A phenylalanine, the only one in its chain, sits among small and aliphatic side chains on a mostly hydrophobic sheet edged with charged residues. That sheet is the site to be covered on our target, the nickel-binding C-terminal domain of a bacterial NikR-type transcription factor.

The target sequence: MERRIGFVGIILENRESVEAVNHVLSGHSGMILARVGLPCREKGISVITLVVEATTDELGSLSGRLGKIAGVSVKSALAKDRK

The starting design, an 83-residue minibinder: SDEIKEDAKAFVRGNIRILRALKRAGEFSDDEKEIVRTWVEFLRKVIEIFAELDEDEDFFDEEMEELLEEFEEIAEEIIESNQ

Modelled complex:
Amino acid sequence: MERRIGFVGIILENRESVEAVNHVLSGHSGMILARVGLPCREKGISVITLVVEATTDELGSLSGRLGKIAGVSVKSALAKDRK
Amino acid sequence: SDEIKEDAKAFVRGNIRILRALKRAGEFSDDEKEIVRTWVEFLRKVIEIFAELDEDEDFFDEEMEELLEEFEEIAEEIIESNQ
């Protein structure tokens, strides 16, 4: 499978999940092209937008690992291979 | 608080910068339009969440609305591109 452009949106509802999410992202840093974060320290919610370049398997691994973390919601989309 | 609102504006500006850079790259396939639709939906959800969390009634000031319109306009240009 070729690597393709994708979007990953992450909502972290618990302060406790921030370290776990950052750990997972550091393990997938090679696929991350761009990242924008929005912390809300007072409410304990954080948001991350990622643009990635990944295969279906790589995105699935990232999304699956993130989704198993308590208080983390993931929304993603990957371009289909048109080359 | 004003910090939450300003952080949200910076988040939207960061998303605009990334989306604009992707548009300039010029290699959007029809399948990449689904990425942009997912991104728009995610951004709207995030801003609605933070608008509800903000105790300041004026979360959607003129600048915030202009930023959201700018993001959606760039997104629509990508989605409606037939070339």

Two binder helices lie across the sheet. Helix 1 sets F11, N15 and I18 against the region around target V36 and T49. Helix 2 surrounds the phenylalanine, target F7, with I35, T38, W39 and F42, then reaches target L38 and V47 with F50. All structures and binding outcomes here are computed, and none is measured. Mutations always refer to the binder, and the starting design is the first running best.

## Trial 1

Q: Might you tell me whether D7V makes this a weaker binder?

A: Yes, it is predicted to be much weaker. D7, on helix 1, only grazes target L38 and P39, yet with valine the model cannot place the binder reliably. So small a contact does not explain the loss, though valine may suit this helical position poorly.

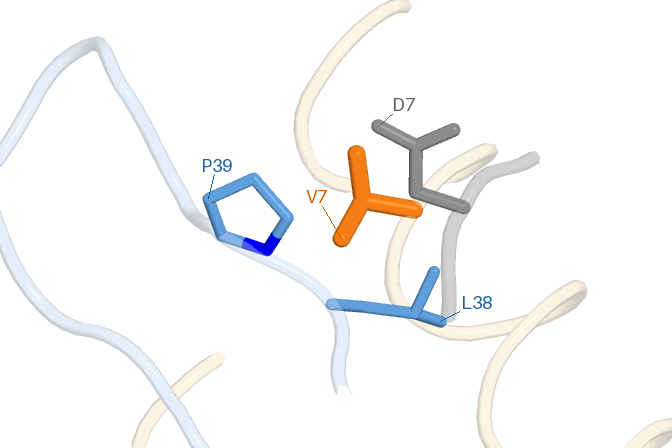
D7V beside target L38 and P39, with the old side chain gray, the new one orange and target residues blue. Here and below, any dashes link polar atoms that lie close in one sampled model; only those that persist from model to model count as bonds in the text.

## Trial 2

Q: Is L22K with F42Y and F50R a gain, a loss or neutral?

A: A large predicted loss, with no dependable binding arrangement. Binder L22 has no stable target contact, but F42 covers target F7, G9, I10, I11, V47 and K75, while F50 rests on target L38, C40, I45 and V47. Adding a hydroxyl and a charge to these greasy patches is plausibly costly, although no single mutation can be blamed.

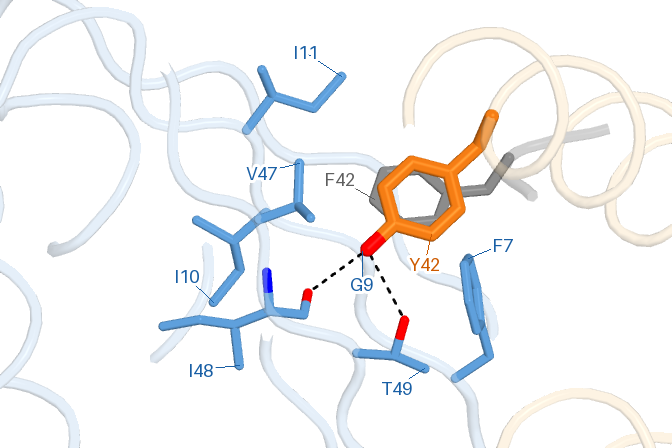
F42Y among target F7, G9, I11 and V47.

## Trial 3

Q: What is the expected outcome of N15T, L22K and E34V against the running best?

A: Binding is likely to be greatly impaired. Binder N15 hydrogen-bonds to target T49, whereas L22 and E34 have no lasting partners on the target. The shorter threonine might miss that bond, but the variant's placement is too uncertain to tell, and three things change at once.

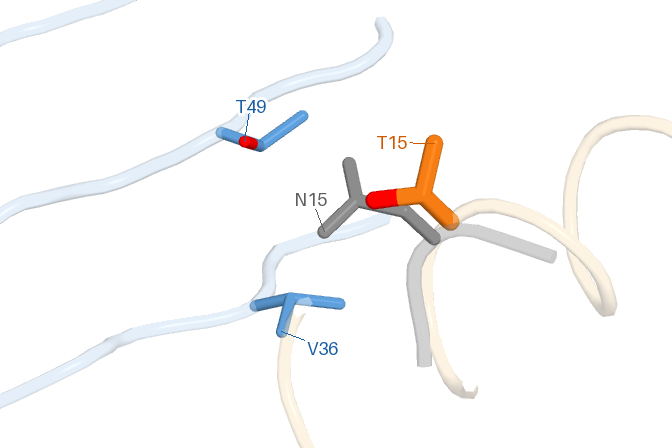
N15T near target V36 and T49, with the variant laid onto the earlier design's pose.

## Trial 4

Q: Does L22D weaken the binder?

A: Yes, severely, by prediction, and the complex becomes uncertain. Since binder L22 holds no consistent target contact, lost contacts offer no explanation. Every charged replacement so far accompanies a large loss, which suggests that this part of helix 1 needs a nonpolar side chain, perhaps for the binder's own packing.

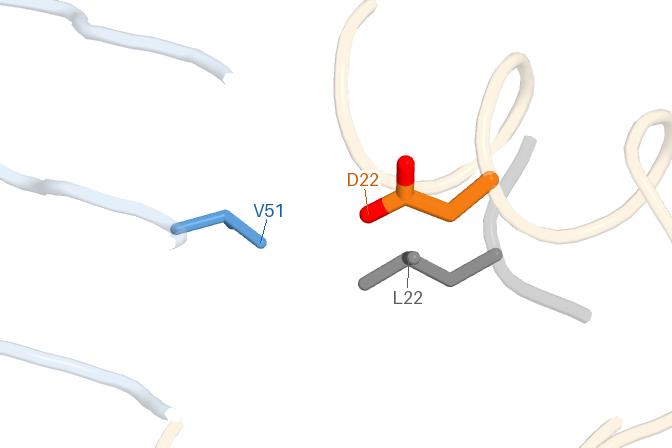
L22D near target V51.

## Trial 5

Q: How would you label D31N with V46I and F50Y: gain, loss or neutral?

A: A predicted loss. Binder N31 keeps target A79 and K80 and adds a hydrogen bond to the K80 backbone, while binder I46 touches target I11 as well as V47. Binder Y50 bonds to the backbone of target I45 but packs only against L38, and binder K45 loses target I11. The new bonds may not repay the lost packing, though the mutations cannot be separated here.

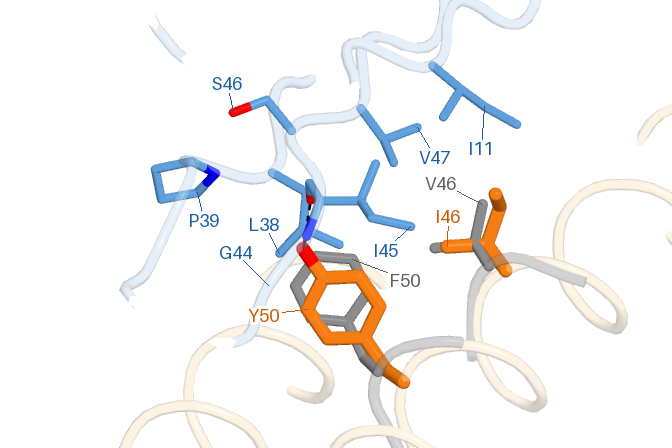
F50Y and V46I with target I11, L38, I45 and V47.

## Trial 6

Q: What should we expect from D7N, I35V and W39F together?

A: Binding is likely to be greatly improved, and all three carry forward into the new running best. Binder N7 still just brushes target L38 and P39. Binder V35 gives up target I5 but keeps G6, F7, A77, L78 and A79. Binder F39 retains target F7 while releasing T49 and V51, and binder F42 picks up T49. Smaller side chains may let helix 2 settle better on the sheet, but the credit belongs to the set.

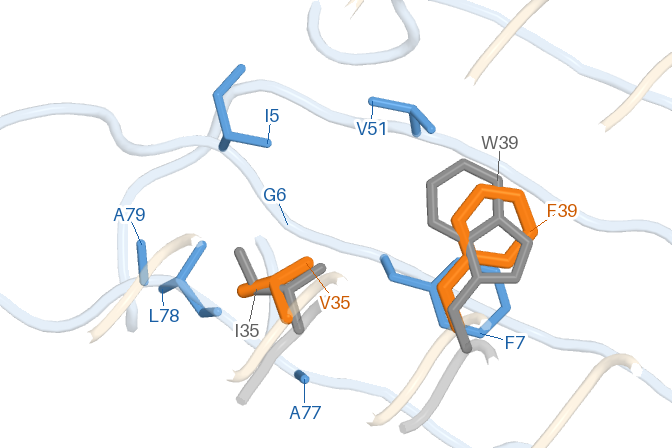
I35V and W39F around target F7, V51, A77 and A79.

## Trial 7

Q: I wonder whether F42L, V46L and L53F make for a weaker binder?

A: Yes, far weaker in the model, which finds no convincing placement. Binder F42 spans the strands from target F7 to T49, binder V46 touches target V47, and binder L53 meets target K43 and I45. All three stay hydrophobic, so shape is the likely problem, somewhere along this stretch of helix 2.

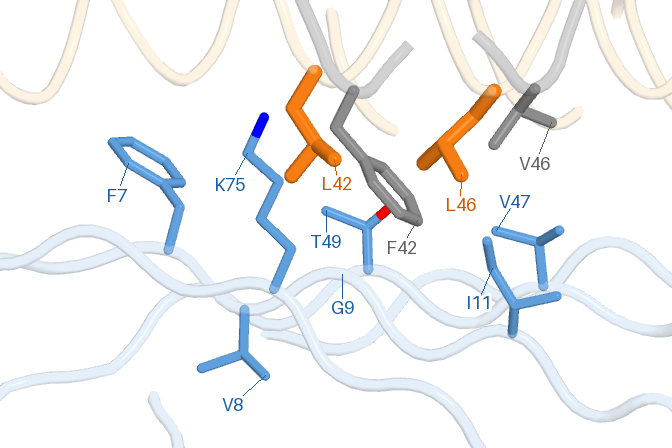
F42L and V46L over target F7, G9, I11 and V47.

## Trial 8

Q: Gain, loss or neutral for N15R?

A: A heavy predicted loss, leaving the binder's position unresolved. Binder N15 lies against target V36 and hydrogen-bonds to T49. Arginine is long and charged, and neither neighbour offers an opposite charge. Taken with the threonine variant, this suggests a close fit for asparagine's length and neutral amide.

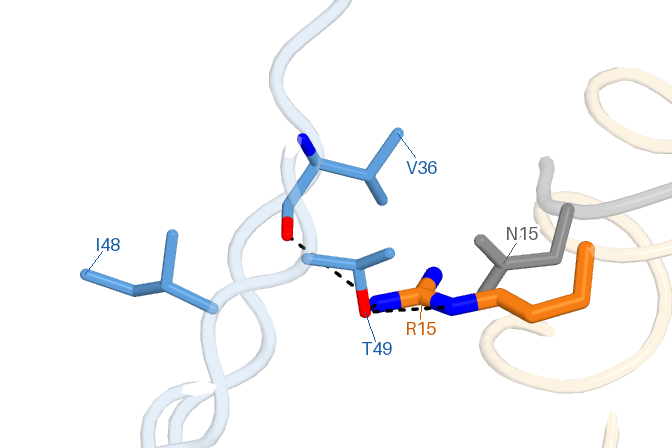
N15R beside target V36 and T49.

## Trial 9

Q: How is F39I expected to compare with the running best?

A: It is likely to bind far less well. Isoleucine still touches target F7, as phenylalanine does. Elsewhere, binder L22 loses the contact it has with target V51 in the running best, and binder I4 gains target K43. These shifts hardly account for so large a drop; perhaps a flat ring fits against target F7 better than a branched chain.

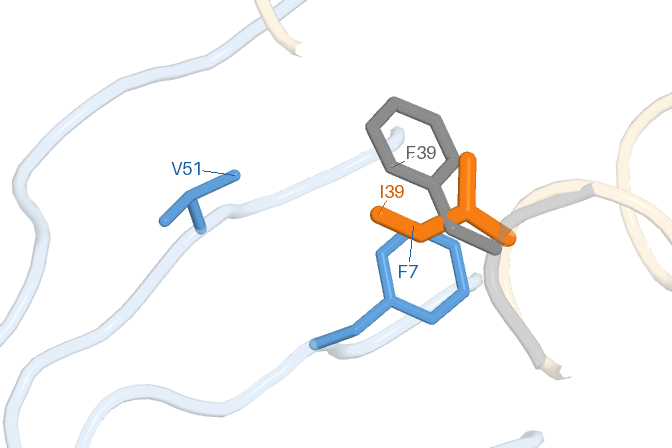
F39I next to target F7 and V51.

## Trial 10

Q: Would I18R, S29A and F50Y leave us with a weaker binder?

A: Yes, a much weaker one is predicted. Binder I18 contacts target A34, V36 and V51, but arginine keeps only A34. In the loop, binder A29 drops a glancing contact with target R82. Binder Y50 bonds to the backbones of target L38 and I45 while losing its packing on I45 and V47. Two hydrophobic patches thin out together, so either could be responsible.

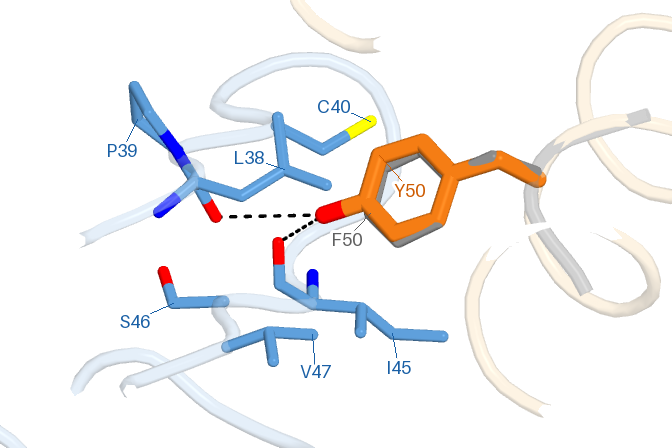
F50Y among target L38, C40, I45 and V47.

## Trial 11

Q: Which label fits F50Y alone: gain, loss or neutral?

A: Loss, and a large one by computation. Of the four target residues that binder F50 packs against, L38, C40, I45 and V47, tyrosine keeps only L38 and instead hydrogen-bonds to the I45 backbone. Binder L22 also leaves target V51. The hydroxyl apparently draws the ring out of its pocket, so a new hydrogen bond can be a poor trade.

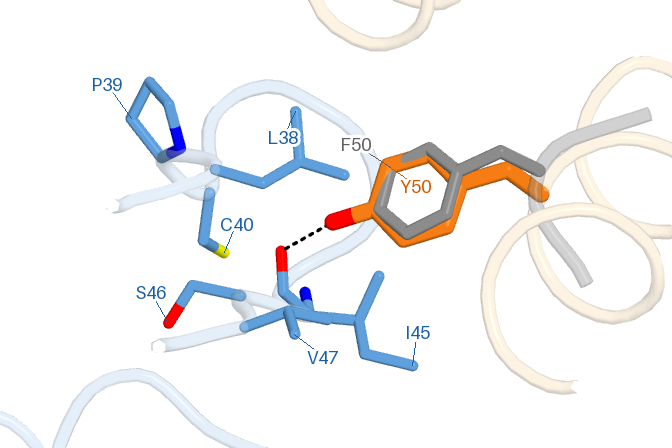
F50Y with target L38, C40, I45 and V47.

## Trial 12

Q: What outcome is expected for L53Y?

A: Binding is likely to be strongly impaired. At the end of helix 2, both leucine and tyrosine lie against target K43 and I45, so the contacts leave this unexplained. The phenylalanine variant also fares badly, which hints that a ring is too bulky here.

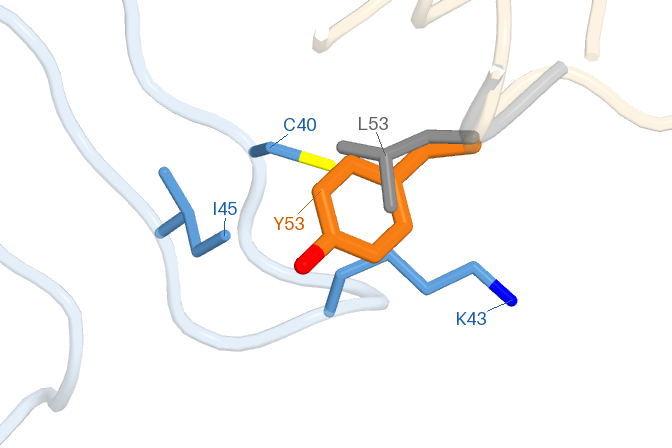
L53Y near target C40, K43 and I45.

## Trial 13

Q: Could you say whether G14L weakens binding?

A: Yes, the prediction is much weaker, with no trustworthy complex. Binder G14, on helix 1, makes only faint contact with target V36. Glycine has no side chain, so leucine probably takes up room that the helix needs to approach the sheet.

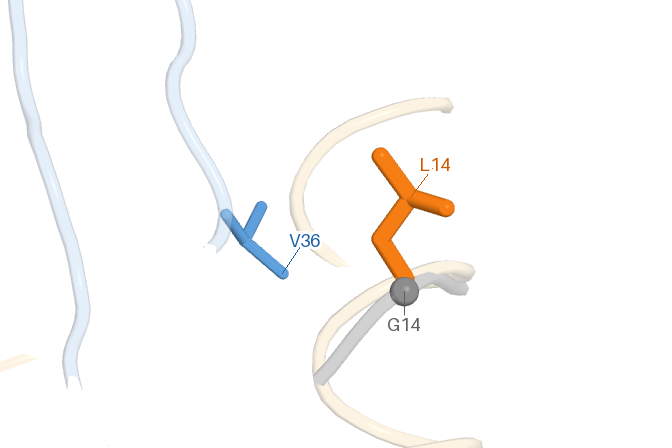
G14L facing target V36.

## Trial 14

Q: Does F50V count as a gain, a loss or neutral?

A: A computed loss. Valine merely skims target L38 and I45 and no longer reaches C40 or V47. New contacts appear, from binder I4 to target K43, binder N7 to the backbone of target P39, and binder F39 to target T49, but they seem not to compensate. Together with tyrosine and arginine, this suggests the pocket wants something both large and nonpolar.

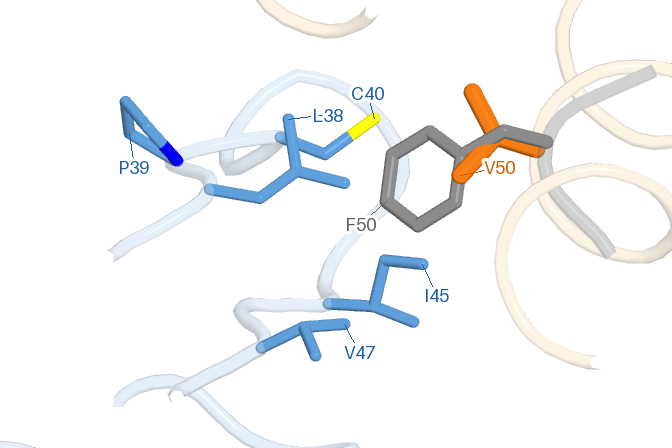
F50V against target L38, C40, I45 and V47.

## Trial 15

Q: What is the forecast for A25R relative to the running best?

A: Binding is likely to be improved, and A25R joins the running best. Binder A25, on helix 1, has no regular target contact. Arginine lays its long chain against target I5 and forms a salt bridge with target E53. The inference is that a charge helps here because it meets a partner at the rim without displacing hydrophobic packing.

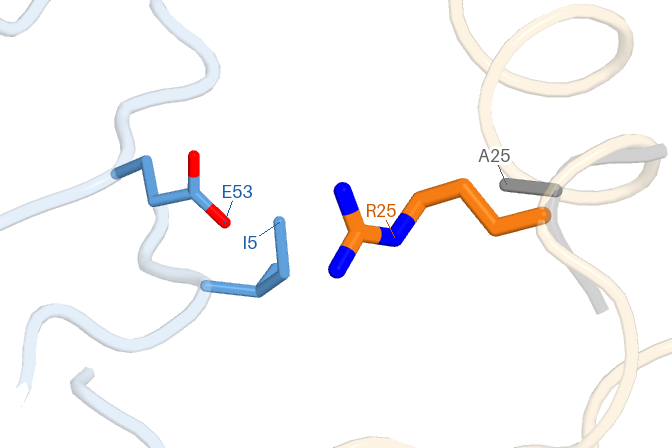
A25R with target I5 and E53.

## Trial 16

Q: Is the binder any weaker with K45V?

A: Not weaker, just about equivalent in prediction, so K45 stays. The lysine, on helix 2, scarcely reaches target I11, and valine has no persistent contact. Elsewhere, binder D31 gains a hydrogen bond to the backbone of target D81 but also nears its like charge, effects that may offset each other.

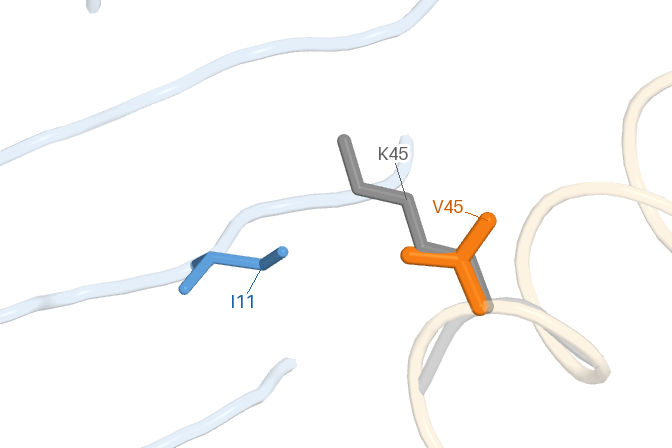
K45V near target I11.

## Trial 17

Q: Would you call D31M with V35A and F39E a gain, a loss or neutral?

A: A large predicted loss, and the model settles on no clear complex. Binder D31 rests on target A79 and K80, while V35 and F39 both contact target F7. Alanine removes bulk there and glutamate puts a charge beside the ring. Both plausibly hurt, but neither is tested alone.

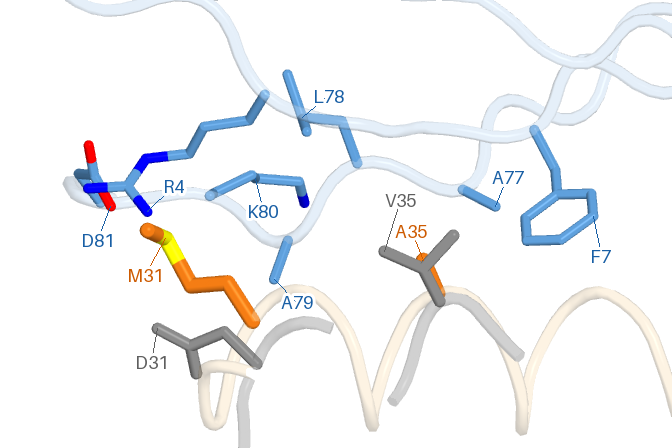
V35A and D31M by target F7, A77, A79 and K80.

## Trial 18

Q: How should T38I fare against the running best?

A: Binding is likely to be comparable, and T38 stays. Both side chains contact target K75 and A77 from helix 2. Both are also beta-branched, which suggests that the hydroxyl matters little here.

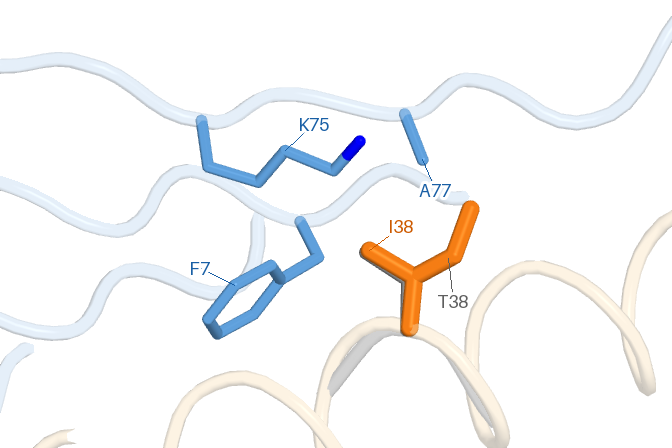
T38I beside target F7, K75 and A77.

## The overall best and what the target wants

The best design comes from trial 15 and carries D7N, A25R, I35V and W39F. It is predicted to bind far better than the start, with a confidently modelled interface.

Its sequence: SDEIKENAKAFVRGNIRILRALKRRGEFSDDEKEVVRTFVEFLRKVIEIFAELDEDEDFFDEEMEELLEEFEEIAEEIIESNQ

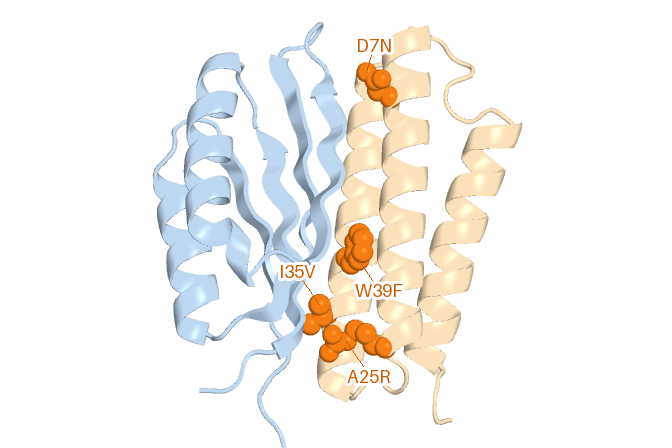
The whole final complex, with the target pale blue, the binder pale orange and side chains that differ from the start as orange spheres.

The predictions favor a closely fitted hydrophobic face. On binder helix 2, that means V35 and an aromatic F39 against target F7, F42 across the middle of the sheet, and V46 on target V47. Binder F50 fills the pocket of target L38, C40, I45 and V47, with L53 alongside.

On binder helix 1, they favor G14 for clearance, N15 for its hydrogen bond to target T49, and nonpolar I18 and L22 near target V51. Binder F11, never varied, covers target V36 to L38. At the rim, binder R25 pairs with target E53, and asparagine at binder position 7 belongs to the best combination, whereas valine fares badly. Binder positions 38 and 45 tolerate the swaps tried.

The predictions disfavor unpaired charges on the hydrophobic face, extra bulk at binder positions 14 and 53, isoleucine at 39, and either a smaller side chain or an added hydroxyl at 50.